A tyrosine on a loop of the transcriptional repressor NrdR stands out at this binding site, with four side chains of the starting nanobody gathered around it. Nearby lie a largely hydrophobic pocket between helices and several charged residues.

Target sequence: MQCPRCKHKNSKVLESRTTQEDHAIRRRRECLSCHFRFSTYEQVEILDLSVIKRDGRREPYYFEKLYNGIVKAFEKRPDTEKDIRRFAESIERDIHKKAKGGEVKSSEIGAIVIKRLKRKDPVAYLRFASVYLQFQDIKDFEEAINVFPNYKIQNKKTINN

Starting nanobody: QLQLVETGGGLVKPGGSLRLSCVVSGFTSNNYILAWVRQAPGKELEWVSSIVLSDGRIYYEDSVKGRFTISTDNAKNTLYLQMSSLKPEDTAVYYCAREKLFFWDFDGNNFHWGQGTQVTVSS

This is the structural model for those sequences.
Amino acid sequence: MQCPRCKHKNSKVLESRTTQEDHAIRRRRECLSCHFRFSTYEQVEILDLSVIKRDGRREPYYFEKLYNGIVKAFEKRPDTEKDIRRFAESIERDIHKKAKGGEVKSSEIGAIVIKRLKRKDPVAYLRFASVYLQFQDIKDFEEAINVFPNYKIQNKKTINN
Amino acid sequence: QLQLVETGGGLVKPGGSLRLSCVVSGFTSNNYILAWVRQAPGKELEWVSSIVLSDGRIYYEDSVKGRFTISTDNAKNTLYLQMSSLKPEDTAVYYCAREKLFFWDFDGNNFHWGQGTQVTVSS
């Protein structure tokens, strides 16, 4: 790494710290020639993912597809755009863990999102699930509700609409 | 009505260059992905490159990184693919495609593509 002041190639690391929110290391450096102090950043480069769709086609993983689906689930919920983005980014990490050889099925992404929404916000979960799972009747909706550990439907009555 | 019209294909020697163009009628908003895909004879459709219109993020398939450049001209509703250092394995029909930024599998097939332009890389 060249010194930005004198272009000498060598510097010593004075300090390293991980950023609180992610995957970068900030290093404080001092040039061994002119003693100029500067900072560098090291980031983990996440390998490209491919998504295998239900019809067998492959495409790149687009974070924007994930993000837009989650934003829609939180429509009219009190969460801020920043909160929703951070939640989507945490789901992205789960997707990377699930991937095998840089590939993941779209069905696996859907399952991860459903699992995370169930814990995060039952209303957002139901909004997402009603579109993604294409509920056919009230029983499918009731079963989706019953998977929440802290949510109770009184005596498993059928929900009338 | 959405129309995608590709041009710029042709015959070129290995190491050569071509620039593909695609005029996209109805090219209107940042809710789309524009992409280049290709199909060699008897092979499956292969994604090549894409651009997310909302933030300008660009993606390349590994085999074309450093050789191909995707871009758009928003004033002309045109998507480009600049291809350089062409190899015989790049021989294919190249299609321009548009896809909405929907969560996977929500609305079935949101993938629309044109008639394609032939690229042949041969000695």
């Amino acid at each position: 790494m060249q010194c930005p002041r004198c272009k000498h190639k060598n510097s010593k690391v004075l300090e390293s710290r991980t950023t609180q929110e992610d995957h970068a290391i900030r290093r404080r450096r001092e040039c061994l020639s002119c003693h100029f102090r500067f900072s560098t950043y090291e980031q983990v480069e996440i390998l490209d993912l491919s998504v295998i769709k239900r019809d067998g086609r492959r495409e790149p993983y687009y974070f924007e597809k994930l993000y837009n689906g989650i934003v829609k689930a939180f429509e009219k919920r009190p969460d801020t755009e920043k909160d929703i983005r951070r939640f989507a980014e945490s789901i992205e990490r789960d997707i990377h863990k699930k991937a095998k050889g840089g590939e993941v099925k779209s069905s696996e992404i859907g399952a991860i999102v459903i699992k995370r929404l169930k814990r995060k916000d039952p209303v957002a979960y139901l909004r997402f699930a009603s579109v993604y799972l294409q509920f056919q009747d009230i029983k499918d909706f009731e079963e989706a509700i019953n998977v929440f550990p802290n949510y109770k439907i009184q005596n498993k009555k059928t929900i009338n609409n | 009505q959405l129309q995608l019209v590709e041009t710029g294909g042709g015959l070129v020697k290995p190491g050569g260059s071509l620039r593909l163009s695609c005029v996209v009628s109805g090219f209107t908003s940042n809710n789309y992905i524009l992409a280049w895909v290709r199909q060699a004879p008897g092979k499956e459709l292969e994604w090549v490159s894409s651009i997310v219109l909302s933030d300008g993020r660009i993606y390349y398939e590994d085999s074309v990184k450093g050789r191909f450049t995707i871009s758009t001209d928003n004033a002309k509703n045109t998507l480009y693919l600049q291809m350089s250092s062409l190899k015989p394995e790049d021989t294919a029909v190249y299609y321009c495609a548009r896809e909405k930024l929907f969560f996977w599998d929500f609305d079935g097939n949101n993938f629309h593509w044109g008639q394609g332009t032939q690229v042949t890389v041969s000695s």

All structures and outcomes here are computed, so any gain or loss in binding is a prediction that no experiment has measured. Numbering runs sequentially along each chain and follows no antibody scheme. Each round alters the working design, the highest-ranked nanobody so far.

## Round 1

Problem: What happens with V52M in CDR2 and W104Y in CDR3?

Solution: The variant ranks about level, and the working design stays. Like valine, binder Met52 rests on target Tyr62 and Glu64. Binder Tyr104 loses tryptophan's hydrogen bond to target Glu59 and its packing on Tyr61, Leu66 and Ser106. It keeps target Val51, Lys65 and Ile109 and bonds to the Tyr62 backbone, which may compensate.

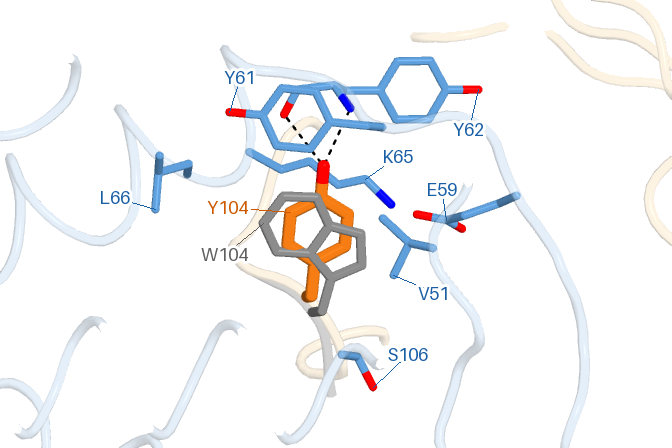
W104Y is shown with the old side chain gray, the new one orange, and target residues including Val51, Glu59 and Tyr62 blue. Each close-up shows one of several predicted models, with close polar atoms joined by dashes; a bond that most other predictions lack is treated as absent in the text.

## Round 2

Problem: How do E99Q and F111L, both in CDR3, fare?

Solution: They rank far lower. In the working design, binder Glu99 forms a salt bridge with target Lys65, and binder Phe111 lies against target Arg57. Glutamine lacks the charge for that bridge, a plausible cost, but the variant cannot be placed reliably and either change could be responsible.

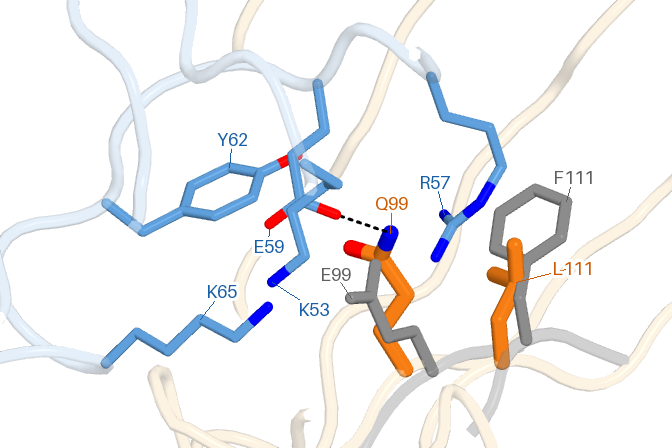
E99Q and F111L appear with target Arg57, Glu59 and Lys65.

## Round 3

Problem: What comes of the neighbouring CDR3 changes L101Y and F102M?

Solution: They are predicted to impair binding severely. Binder Leu101 touches target Glu64 and makes a backbone hydrogen bond to Asn68, while binder Phe102 only grazes target Lys65. Tyrosine may be too bulky here, though there is no dependable model of the variant to show it.

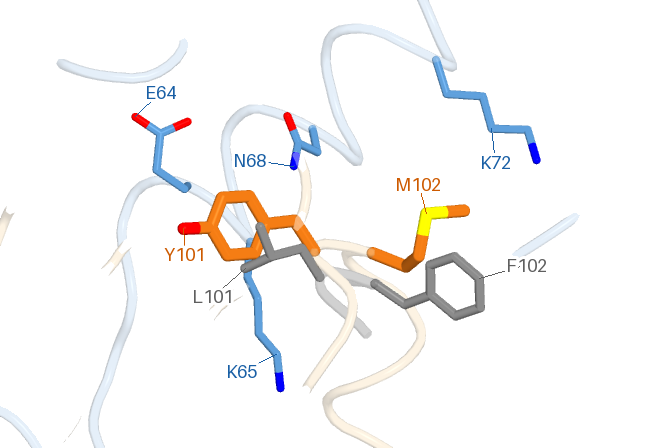
L101Y and F102M are drawn beside target Glu64, Lys65 and Asn68.

## Round 4

Problem: Where does a variant with K100R and F103T in CDR3 rank?

Solution: Far lower. Binder Lys100 hardly meets the target, but Phe103 fills the pocket lined by target Leu66, Gly69, Ile109, Gly110, Val113, Phe128 and Tyr132. Small, polar threonine would probably leave much of it empty, although the variant's placement is uncertain and K100R may contribute.

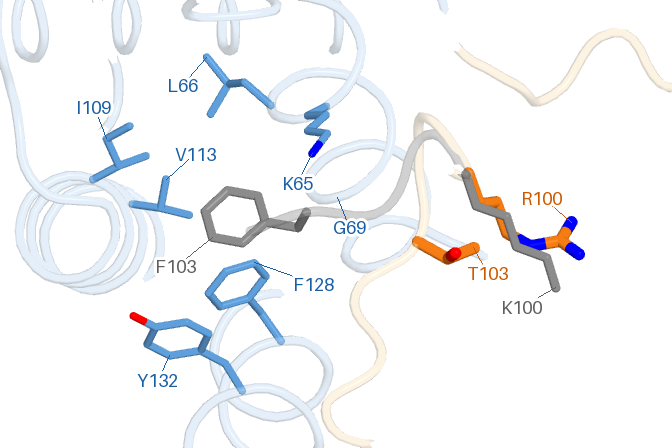
F103T and K100R are laid onto the earlier design's pose, near target Leu66, Ile109 and Phe128.

## Round 5

Problem: What do E99Y and W104E do in CDR3?

Solution: Predicted binding is greatly impaired. The binder gives up both its salt bridge to target Lys65 and the broad ring that covers target Val51, Leu66 and Ile109. No trustworthy structure emerges, but the new glutamate might also be repelled by target Glu59.

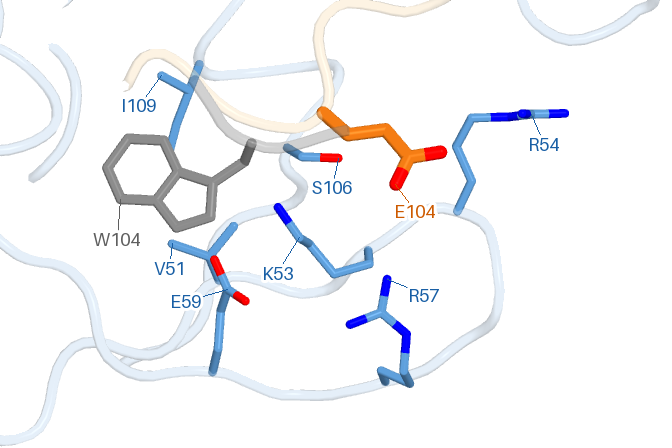
W104E is shown among target Val51, Glu59 and Ile109.

## Round 6

Problem: How does S54Y alone, in CDR2, compare?

Solution: It ranks lower. Binder Ser54 has no lasting contact with the target, and the tyrosine variant cannot be positioned with confidence, so the contacts leave this loss unexplained.

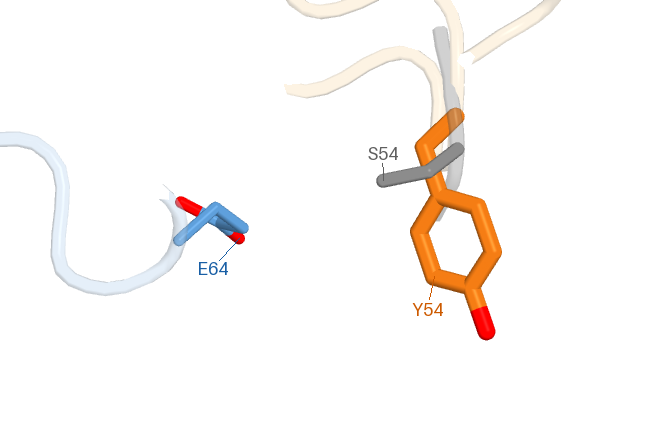
S54Y appears with target Glu64.

## Round 7

Problem: What is the effect of E99I with F102Y in CDR3?

Solution: The pair ranks far lower, with no reliable bound arrangement. Binder Phe102 is peripheral, whereas replacing Glu99 again removes the bridge to target Lys65. Three different replacements now suggest that this acid matters despite its closeness to target Glu59, though each comes with a second change.

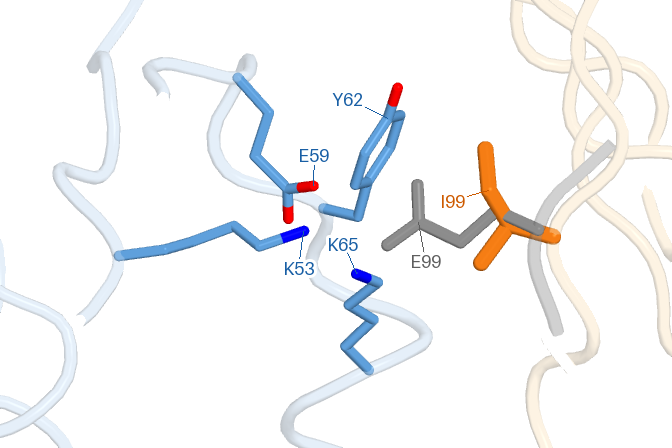
E99I is laid onto the earlier design's pose, beside target Glu59, Tyr62 and Lys65.

## Round 8

Problem: What follows from the single CDR3 change W104V?

Solution: It is predicted to impair binding sharply. Binder Trp104 spans target Val51, Tyr61, Tyr62, Lys65, Leu66, Ser106 and Ile109 and hydrogen-bonds to Glu59. The valine variant's contacts are uncertain. Since tyrosine is tolerated, the position seems to need a large aromatic side chain, perhaps one that donates a hydrogen bond.

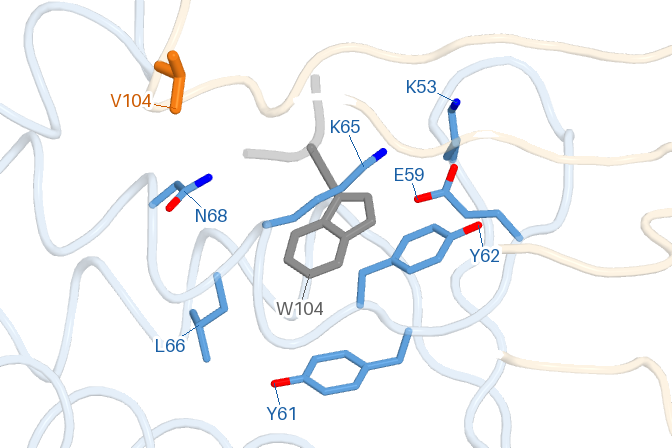
W104V is laid onto the earlier design's pose, with target Glu59, Tyr61, Tyr62 and Leu66.

## Round 9

Problem: How do D55T in CDR2 and F106T in CDR3 fare together?

Solution: They rank far higher, and both enter the working design. Binder Asp55 holds a negative charge close to target Glu64, whereas neutral Thr55 packs against it and forms a hydrogen bond. Binder Thr106 keeps phenylalanine's contacts with target Val131 and Tyr132. Relief of repulsion is a likely explanation, but the two changes are not tested separately.

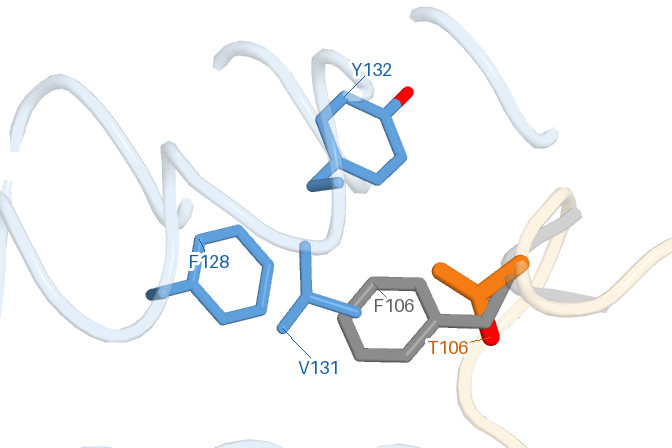
F106T is shown against target Phe128, Val131 and Tyr132.

## Round 10

Problem: What happens with F103Y and D105E in CDR3?

Solution: The variant ranks far lower, and the nanobody shifts. Binder Tyr103 leaves target Val113, Phe128 and Tyr132 and bonds to the Tyr62 backbone, perhaps because its hydroxyl suits the pocket poorly. Binder Glu105 loses aspartate's salt bridge to target Arg54 and hydrogen bond to Ser106. Binder Thr55 and Trp104 lose their hydrogen bonds too.

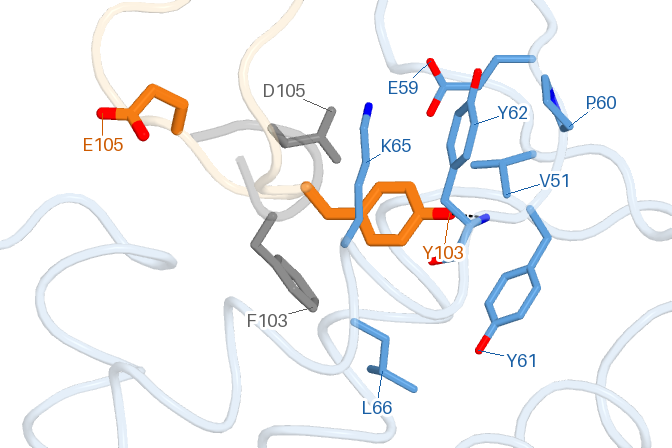
F103Y and D105E appear with target Val51, Tyr62, Lys65 and Leu66.

## Round 11

Problem: What does D107P do in CDR3?

Solution: It is predicted to improve binding and is carried forward. Binder Asp107 has no stable partner, while Pro107 rests on target Gln134. Binder Leu101 gains target Lys65, although binder Thr106 eases away from target Val131 and Tyr132. Besides adding a contact, proline may help by stiffening the loop.

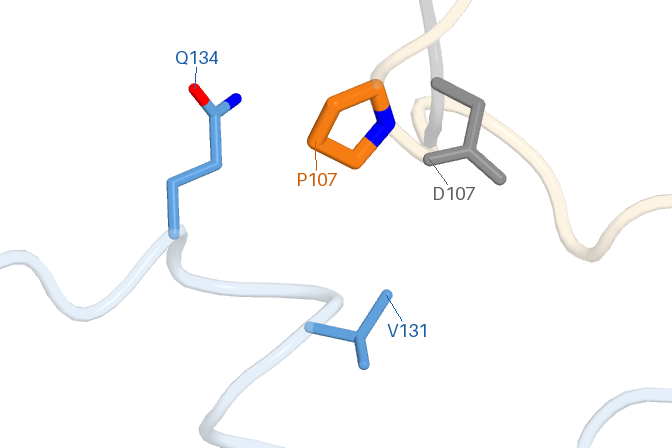
D107P is drawn beside target Val131 and Gln134.

## Round 12

Problem: How does F103P, also in CDR3, compare?

Solution: It ranks lower. Binder Pro103 touches only target Val131, giving up phenylalanine's pocket contacts. The binder's neighbouring Phe102 moves onto target Gly69, Phe128 and Val131, which may cushion the loss, but binder Trp104 slips off target Val51.

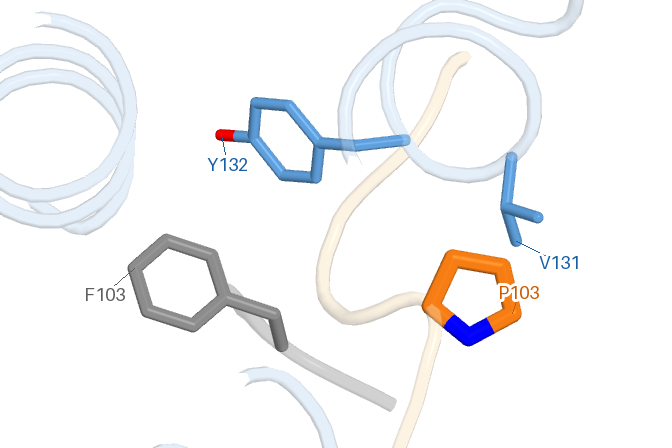
F103P is shown near target Val131 and Tyr132, with the old binder laid onto the new pose.

## Round 13

Problem: What comes of V52I in CDR2 with T106F in CDR3?

Solution: Predicted binding is essentially unchanged, and neither is kept. Binder Ile52 retains target Tyr62 and Glu64. The restored Phe106 reaches target Phe128, Val131 and Tyr132, while binder Thr55 loses target Glu64, so the effects may cancel. This hints that round 9 owes more to removing Asp55 than to removing Phe106.

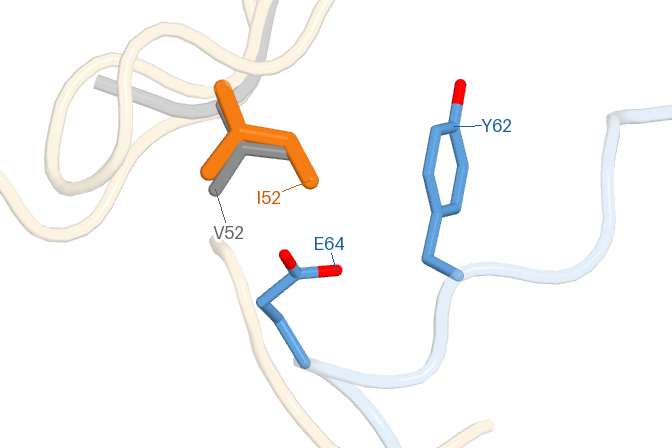
V52I appears with target Tyr62 and Glu64.

## Round 14

Problem: Where does a variant with F102R and F111E in CDR3 rank?

Solution: Higher, and it becomes the working design. Binder Glu111 forms a salt bridge with target Arg57, which Phe111 by now only brushes. Binder Arg102 replaces faint contacts with a positive charge near target Lys72, and binder Leu101 loses its bond to target Asn68. The new bridge plausibly outweighs these costs, though neither change is isolated.

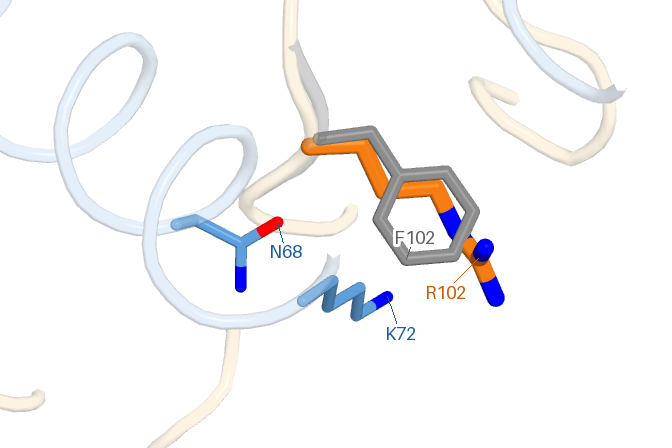
F102R is shown beside target Asn68 and Lys72.

## Round 15

Problem: What is the effect of F103L and E111G in CDR3?

Solution: Together they are predicted to impair binding. Binder Leu103 still meets target Leu66, Val113, Phe128 and Tyr132 but misses Gly69, Ile109 and Gly110. Binder Gly111 cannot bridge to target Arg57. A less completely filled pocket and the missing charge pair could both contribute.

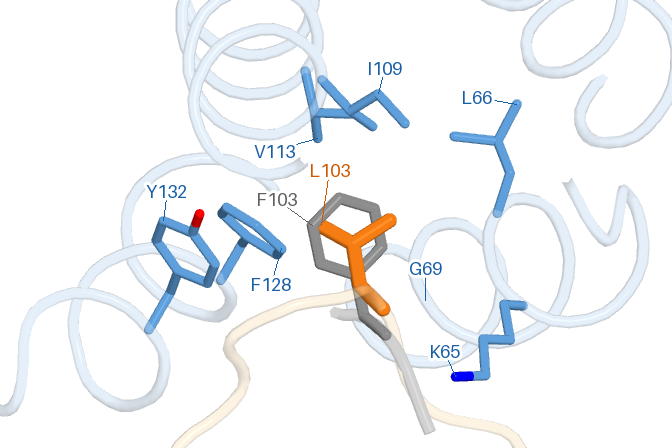
F103L is drawn among target Leu66, Val113, Phe128 and Tyr132.

## Round 16

Problem: How do S50T in CDR2 and D105P in CDR3 fare?

Solution: They rank far lower. Binder Thr50 preserves serine's hydrogen bond to target Tyr62, though binder Val52 and Trp104 lose their packing there. Binder Pro105 forfeits aspartate's links to target Arg54 and Ser106, possibly the greater cost. A new bridge from binder Glu111 to target Lys53 does not make up the difference.

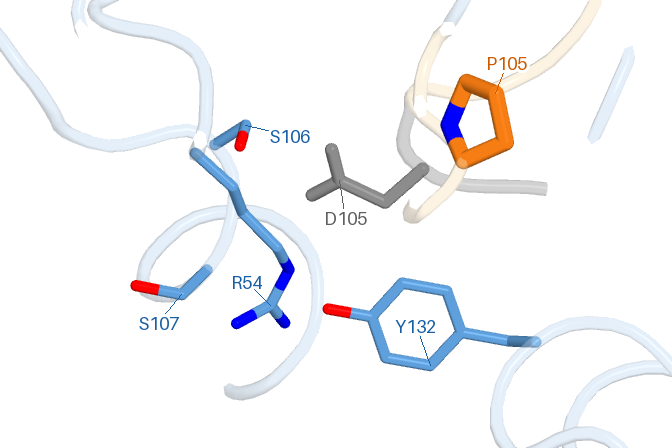
D105P appears with target Arg54, Ser106 and Tyr132.

## Round 17

Problem: What happens with two arginines, T55R in CDR2 and F103R in CDR3?

Solution: Predicted binding is heavily impaired, and the nanobody repositions. Of the pocket residues, binder Arg103 retains only target Gly69, probably because burying a charge there is costly. Binder Arg55 leaves target Glu64 for a salt bridge with Glu81, close to the like-charged Arg85.

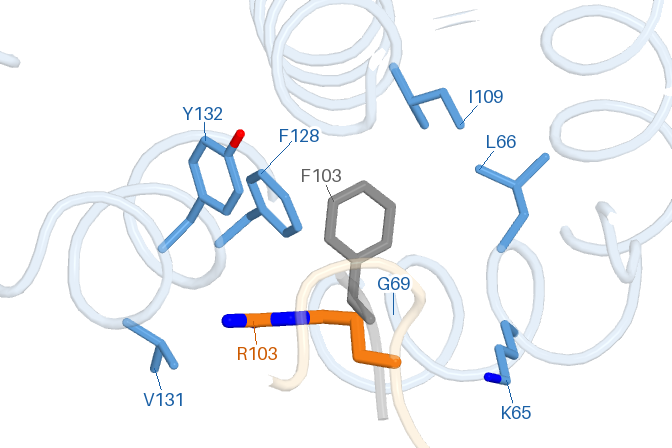
F103R is shown with target Leu66, Gly69, Ile109 and Phe128.

## Round 18

Problem: What do R57Y in CDR2 and N109E in CDR3 do?

Solution: The ranking holds about steady, and the working design stays. Binder position 57 only skims target Glu64 with either side chain, and binder position 109 has no consistent partner. Binder Glu111 gains a bridge to target Lys53 without evident benefit.

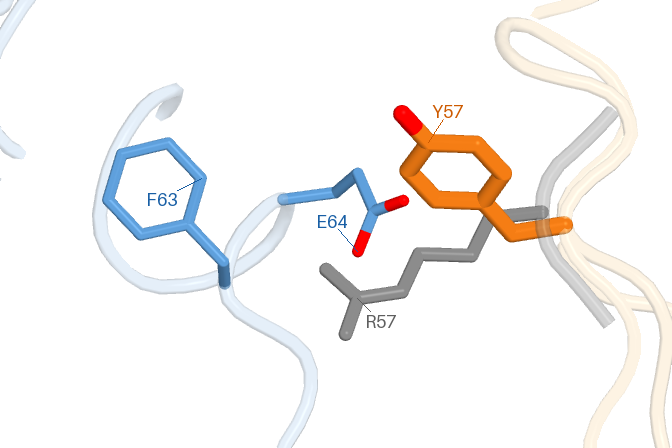
R57Y is drawn near target Phe63 and Glu64.

## The resulting design

The best design overall carries D55T, F102R, F106T, D107P and F111E. It ranks far higher than the start, and its interface is predicted with confidence.

Final nanobody: QLQLVETGGGLVKPGGSLRLSCVVSGFTSNNYILAWVRQAPGKELEWVSSIVLSTGRIYYEDSVKGRFTISTDNAKNTLYLQMSSLKPEDTAVYYCAREKLRFWDTPGNNEHWGQGTQVTVSS

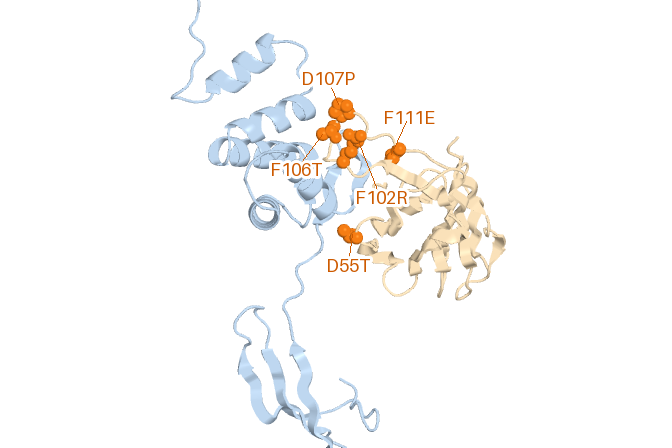
The whole final complex shows the target in pale blue, the binder in pale orange, and side chains that differ from the start as orange spheres.

## What does NrdR want from a binder?

The predictions favor two adjacent aromatic residues in CDR3. Binder Phe103 fills the hydrophobic pocket between the target's helices, and every variant with a smaller, more polar or charged replacement ranks lower. Binder Trp104 covers the neighbouring surface and bonds to target Glu59, with tyrosine an apparently acceptable substitute and valine a poor one.

Around this core, the models favor acids facing the target's basic residues: binder Glu99 with target Lys65, binder Asp105 with target Arg54, and binder Glu111 with target Arg57. Opposite target Glu64, they prefer a neutral residue such as binder Thr55. These charge preferences all rest on paired changes and are less certain. Proline is favored at binder position 107, while binder Ile33, Ser50, Val52 and Tyr59 enclose target Tyr62, with some latitude among hydrophobic side chains at 52.

The predictions argue against shrinking or charging the aromatic pair, removing the bridging acids, placing an acid beside target Glu64, or putting tyrosine at binder position 54.